The binder covers a largely hydrophobic β-strand and a neighbouring helix on its target, a stress-response A/B barrel domain-containing protein from Pentapetalae. All structures and binding effects described here are predicted by computation, not measured.

Target sequence: MNNVRVIYVYITVFGARGCVMCGTAMGELKHLVIVKFKEGAVVEDLIKGMEKLVTEIDLVKSFEWGQDIEGPEMLTQGFSHAFSMTFDKKEDFVAFQSHPNHVEYSATFSAAIEKIVVLCYPSVLIKPQA

Starting sequence of the 90-residue minibinder: EPPSINNLRPPSKKDRRIIKKVIKMLKKELKNFSKEDKKIVRKAIRIMERALKGGKVDISVIKGKGYIYYGIMIEDPDGQIYLIQIYVYN

Predicted starting complex, target first:
């Protein structure tokens, strides 16, 4: 089993540079990852590793995660966990994603994933906290 | 240095070599992806090919023990901005 290559490809869409709808000044940048882990994955260790990564890279404004409350599979599509990160701006998100610690961690995380949804969007803040 | 929207420029000779190498690698490995993943990989290839024909790029390559990361920020000819990230593990 020598020289087995594993390749992961991700596309993030930032919208058009001059698009008013896409470029309107909104709230922070949100990064949402929804996953189904492979059978046998040690999910607790993967989550602890992600928490450590976020702490080591001082670019993430906030990080939260949760496990689905076991909704019907038709609605959940088999996904079980959601991870949400907040960044002040696109540049911080890009710097986080390309950080060497993130690249090293991504091998472990990606190998444990059966399927994944990744969203990255400028948040629209409707009801700010007082 | 991470790829940046603020550093987008027409591809240099080095940038073109990197993008062409990545495209060739992805095309060679395409049969090894799942049906759903093939759609993503084909889209990434199309975006990169269009960047070579009239886009702007900023590329970061990170090599470590057993891996190569490509971070390719692209503004395509229509002005759409993408980040294509490719993690290669050996």
């Amino acid at each position: 089993m020598n020289n087995v290559r594993v390749i992961y490809v991700y596309i993030t869409v930032f919208g058009a540079r001059g698009c008013v709808m896409c470029g309107t000044a909104m709230g922070e940048l949100k990064h949402l990852v929804i996953v189904k882990f492979k059978e046998g994955a040690v999910v607790e260790d993967l989550i602890k590793g992600m928490e450590k990564l976020v702490t080591e890279i001082d670019l993430v404004k906030s990080f939260e995660w949760g496990q689905d409350i076991e909704g019907p599979e038709m609605l959940t599509q088999g996904f079980s966990h959601a991870f949400s990160m907040t960044f002040d701006k696109k540049e911080d998100f890009v710097a986080f994603q390309s950080h060497p610690n993130h690249v090293e961690y991504s091998a472990t995380f990606s190998a444990a994933i059966e399927k994944i949804v990744v969203l990255c969007y400028p948040s629209v803040l409707i009801k700010p906290q007082a | 240095e991470p790829p940046s929207i603020n550093n987008l420029r027409p591809p240099s000779k080095k940038d073109r070599r990197i993008i062409k190498k990545v495209i060739k690698m992805l095309k060679k490995e395409l049969k090894n992806f799942s049906k759903e993943d093939k759609k993503i990989v084909r889209k990434a290839i199309r975006i990169m090919e269009r960047a070579l024909k009239g886009g702007k790029v900023d590329i970061s390559v990170i090599k470590g023990k057993g891996y190569i990361y490509y971070g390719i920020m692209i503004e395509d000819p229509d002005g759409q901005i993408y980040l294509i990230q490719i993690y290669v593990y050996n």

The binder's third strand pairs with target V6 to F14. Its helices cover target I7, V9 and I11, while its sheet meets the target helix from V94 to A107.

Mutant 1 combines N6K, I81T and Y89F. Binder N6, in a loop, grazes target E91. On the third strand, I81 touches target F14 and R17, and Y89 touches target Y8 and A107 while hydrogen-bonding to the helix backbone. The mutant ranks level with the start, which remains the running best. K6 makes no stable contact, T81 loses target R17, and F89 trades the helix hydrogen bonds for packing against target V6, so the tyrosine hydroxyl seems dispensable.

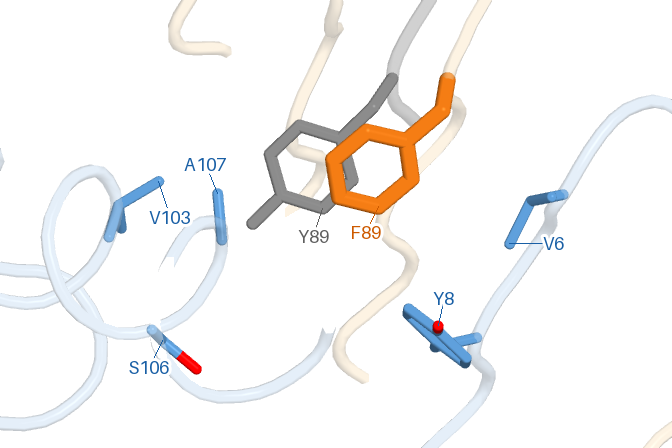
Y89F beside target V6, Y8 and A107, with the old side chain gray, the new one orange and target residues blue. These views use one predicted model apiece and draw its polar contacts as dashes; the description keeps to bonds found in a majority of the models.

Mutant 2 pairs E29M in the first helix with V88R in the third strand. Both original residues touch target I7, and V88 also meets target R5. It ranks worse, and no reliable bound arrangement emerges. Removing an acid and adding a positive charge near target R5 may cause repulsion.

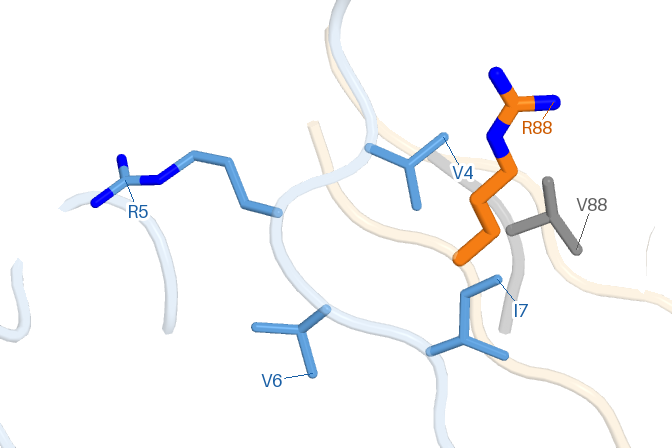
V88R with target R5, V6 and I7.

Mutant 3 carries E29D and Y89I, shortening the acid beside target I7 and replacing the ring against target Y8 and A107. It ranks better and becomes the running best. D29 forms a salt bridge with target R5, while I89 keeps the strand pairing and lies against target V6 and Y8. Either the charge pair or the branched, strand-favoring side chain could account for the gain.

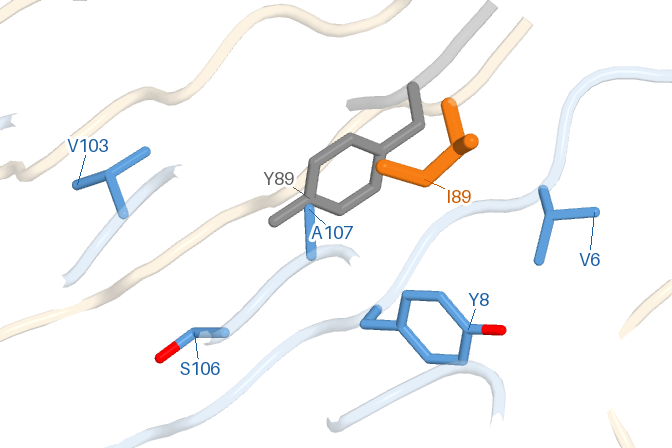
Y89I with target V6, Y8 and A107.

Mutant 4 alters the third strand with L83E and I84V. L83 pairs with the backbone of target T12, and I84 only brushes target Y10. The result ranks worse. E83 gains a hydrogen bond to target Q97, and V84 remains marginal. The cost of burying a charge probably outweighs the new bond, though neither mutation is tested alone.

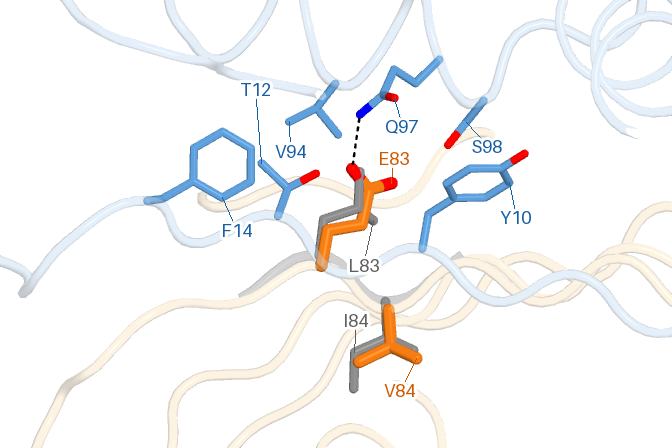
L83E and I84V with target Y10, T12, F14 and Q97.

Mutant 5 makes A44S in the second helix, where alanine rests on target I11. The ranking is essentially unchanged, and alanine stays. Serine keeps the contact, apparently fitting the same space.

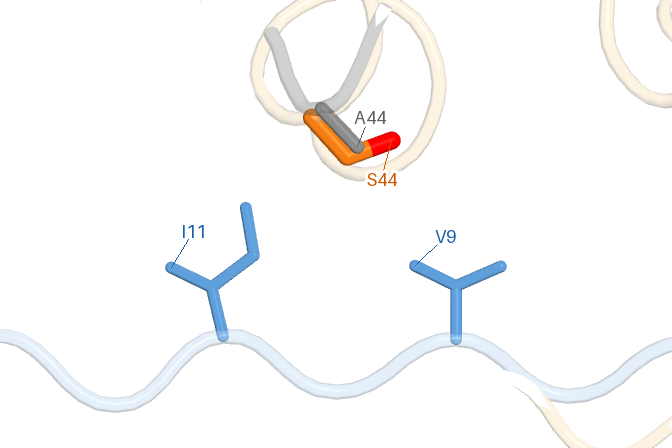
A44S with target V9 and I11.

In mutant 6, Q80S replaces a third-strand glutamine that hydrogen-bonds to the backbone of target A16. It ranks alongside the running best and is not kept. Serine scarcely reaches that residue, suggesting the bond contributes little.

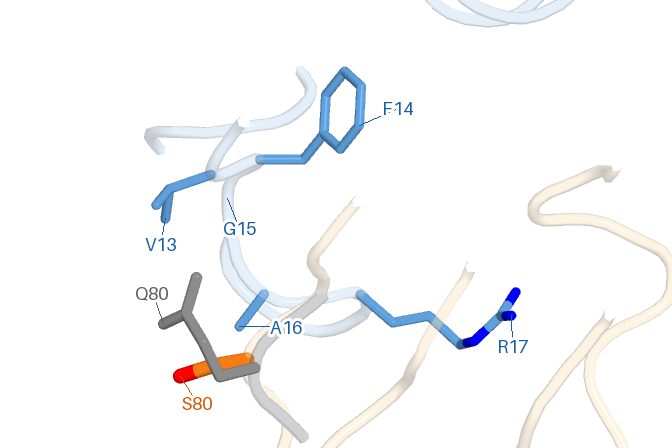
Q80S with target F14, G15 and A16.

Mutant 7 introduces P3L in the N-terminal loop, where proline touches target S98. It ranks better and is carried forward. L3 keeps that contact and adds a backbone hydrogen bond to the same serine, while binder I5 gains target V94. Leucine has the backbone NH that proline lacks and is less constrained, which may help the loop settle against the helix.

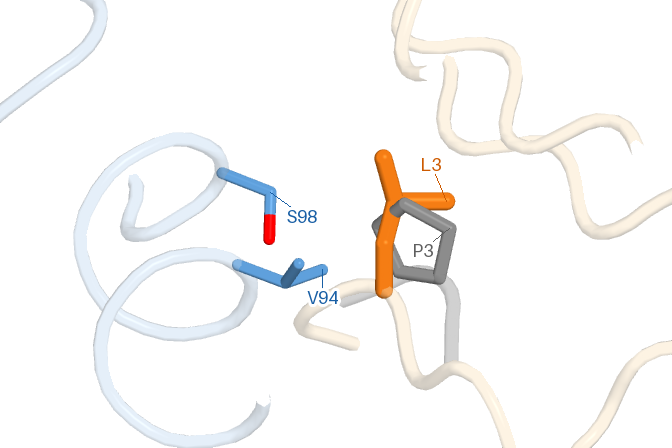
P3L with target V94 and S98.

Mutant 8 combines Y69F and Q80N. Y69, on the second strand, touches target V103, and Q80 now bonds to the backbone of target F14. With little change in rank, neither is retained. F69 preserves the packing and N80 only skims target G15 and A16, so neither the hydroxyl nor the glutamine's bond appears essential.

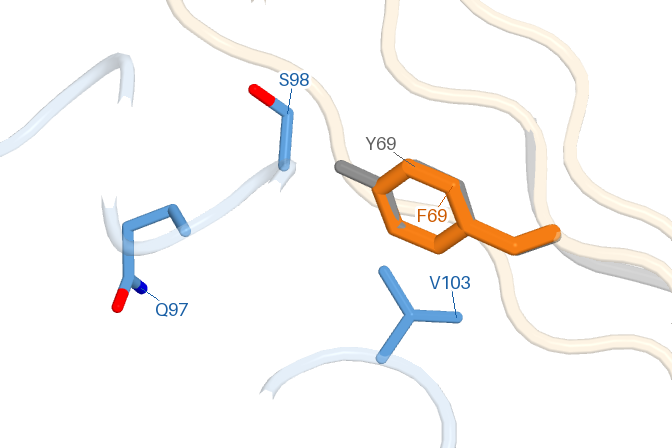
Y69F with target Q97, S98 and V103.

Mutant 9 brings together I5P, I81Q and Y87F. Loop residue I5 touches target K90 and V94 and makes a backbone hydrogen bond to target R17. On the third strand, I81 lies against target F14 and R17, and Y87 sits among target Y8, Y10, V103, S106 and A107. This combination ranks better and takes over as the running best. P5 gives up the hydrogen bond but adds target E91, Q81 hydrogen-bonds to target K90, and F87 keeps the tyrosine's neighbours. A stiffer loop, the new bond or a less polar ring in a hydrophobic pocket could each contribute.

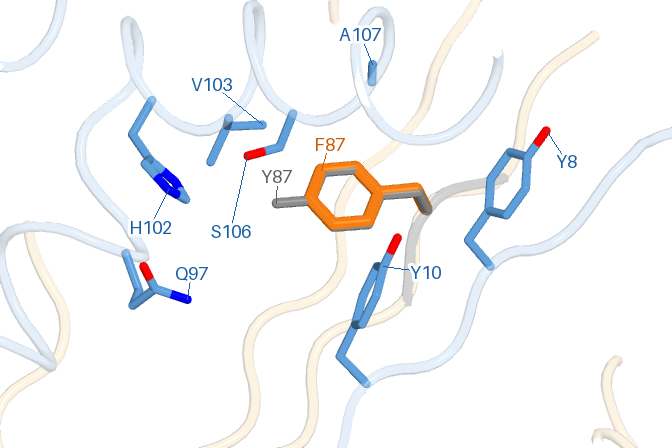
Y87F with target Y8, Y10, V103, S106 and A107.

Mutant 10 makes F33M at a loop position touching target I7. It ranks about the same, so phenylalanine remains. M33 has no lasting contact, but binder L26 now reaches target I7 and may compensate.

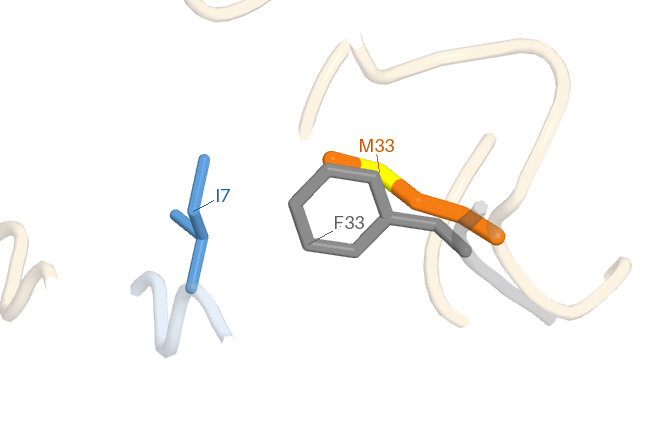
F33M with target I7.

Mutant 11 joins F33I, at that same contact with target I7, to Y67R on the second strand, where tyrosine covers target V103, E104 and A107. The pair ranks worse. I33 loses its contact, and R67 retains only target A107. Since losing the contact at position 33 is tolerated in mutant 10, poorer coverage of the target helix is the likelier cause.

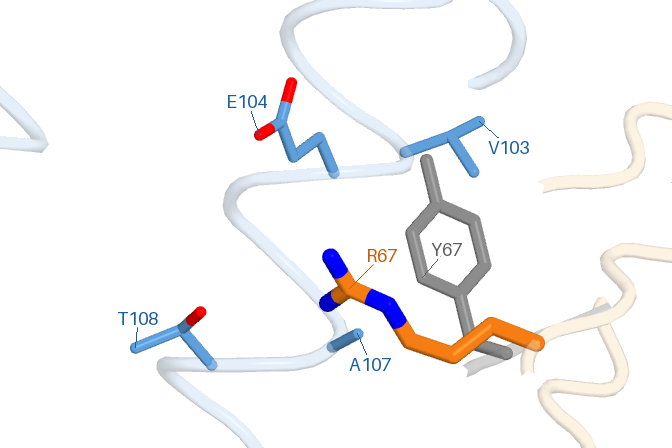
Y67R with target V103, E104 and A107.

In mutant 12, L83W enlarges a leucine that sits against target F14 and Q97. This single mutation ranks far worse. Tryptophan additionally reaches target F93, V94 and S98, while binder I89 loses its packing with target V6. The ring may be too bulky for the space between strand and helix, straining the fit even as it touches more.

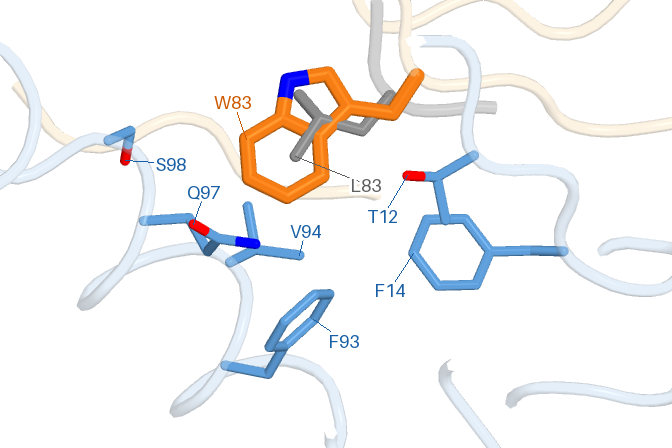
L83W with target F14, F93, V94 and Q97.

Mutant 13 carries V41W, A44I and G79V. In the second helix, V41 touches target V9 and A44 touches target I11, while third-strand G79 grazes target A16 and R17. The rank barely moves, and the running best stands. W41 extends to target I7, I44 holds target I11, and V79 meets target R17. Binder F33 and I40 lose their contacts, so the larger residues seem merely to replace existing packing.

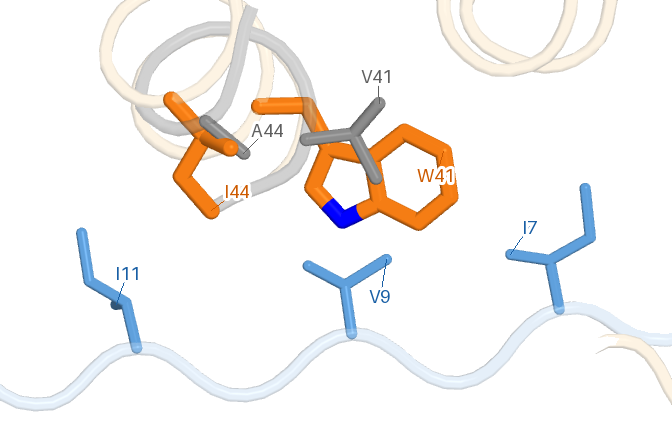
A44I and V41W with target I7, V9 and I11.

Mutant 14 pairs M25S with Q81L. M25, in the first helix, lies against target R5 and I7, and Q81 touches target F14 and bonds to target K90. It ranks worse than the running best. S25 hardly reaches the methionine's partners, and L81 keeps the packing but loses the side-chain bond. Either loss could explain the decline.

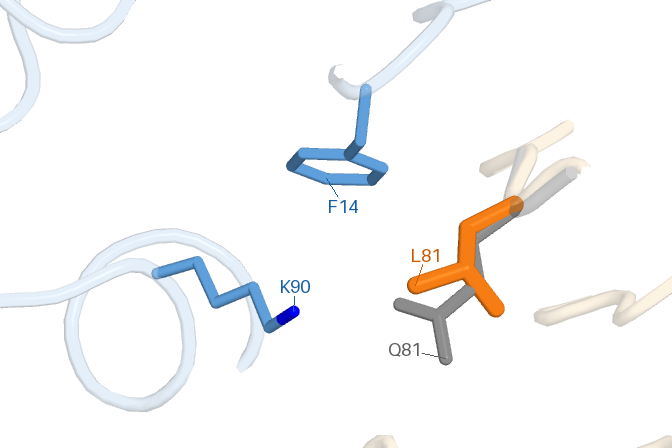
Q81L with target F14 and K90.

Mutant 15 combines D29Y, Y67H and Q85F. D29 makes the salt bridge to target R5, Y67 covers the target helix, and third-strand Q85 pairs with the backbone of target Y10. It ranks far worse, and the binder cannot be placed with confidence. No contacts are available to explain this, though loss of the acid, a smaller ring at 67 and crowding at 85 are all plausible.

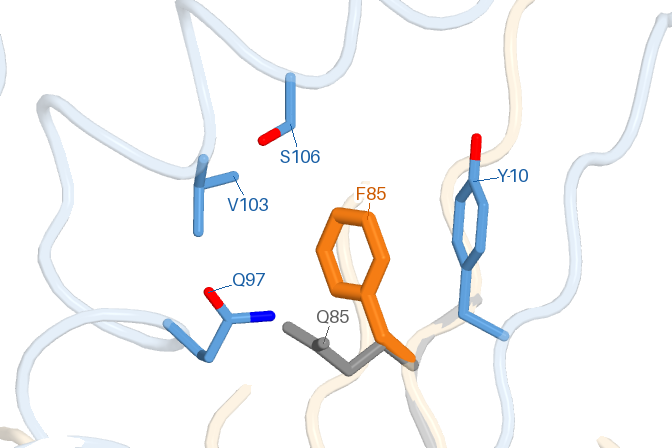
Q85F, laid onto the earlier design's pose, with target Y10, Q97, V103 and S106.

Mutant 16 makes K56L, E75F and F87N. K56 and E75, on the first and second strands, have no persistent target contact, whereas F87 fills the pocket between target Y8, Y10 and the helix. These mutations rank far worse. L56 and F75 stay unengaged, and N87 keeps only target Y8. Emptying the hydrophobic pocket is the most likely reason, although that mutation is not isolated.

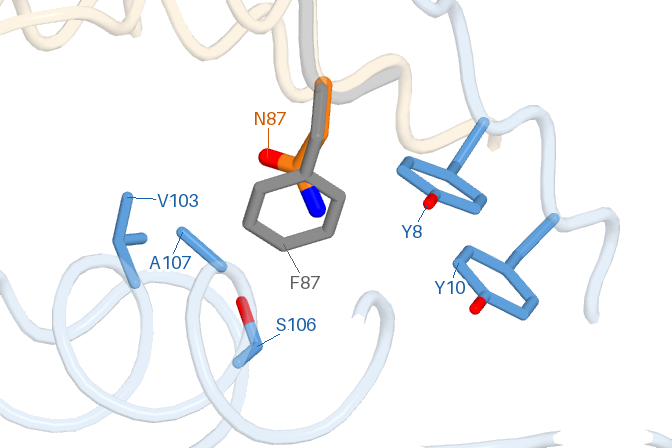
F87N with target Y8, Y10, V103, S106 and A107.

The best design overall is mutant 9, which carries P3L, I5P, E29D, I81Q, Y87F and Y89I. It ranks far better than the start, and its interface is predicted with confidence.

Final sequence: EPLSPNNLRPPSKKDRRIIKKVIKMLKKDLKNFSKEDKKIVRKAIRIMERALKGGKVDISVIKGKGYIYYGIMIEDPDGQQYLIQIFVIN

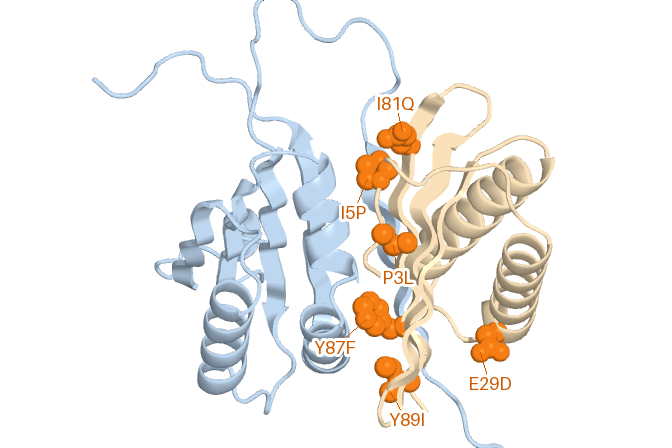
The final complex, with the target pale blue, the binder pale orange and side chains that differ from the start as orange spheres.

The predictions favor a binder that pairs a strand with target V6 to F14 and fills the space beside the target helix with well-sized hydrophobic side chains. That means an aromatic ring at binder position 87, leucine at 83, a branched residue such as isoleucine at 89, and rings at 67 and 69 over target V103. On the strand's other face, binder M25, I40, V41 and A44 cover target I7, V9 and I11, with no evident reward for extra bulk at 41 and 44.

At the edges, the favored design places D29 by target R5, Q81 by target K90, and L3 and P5 along the target helix, although only the benefit of L3 is shown in isolation. The clearest thing to avoid is an oversized residue at 83. Combined mutations also argue against a charge at 83, a small polar residue at 25 or 87, arginine at 67 or 88, and loss of the acid at 29.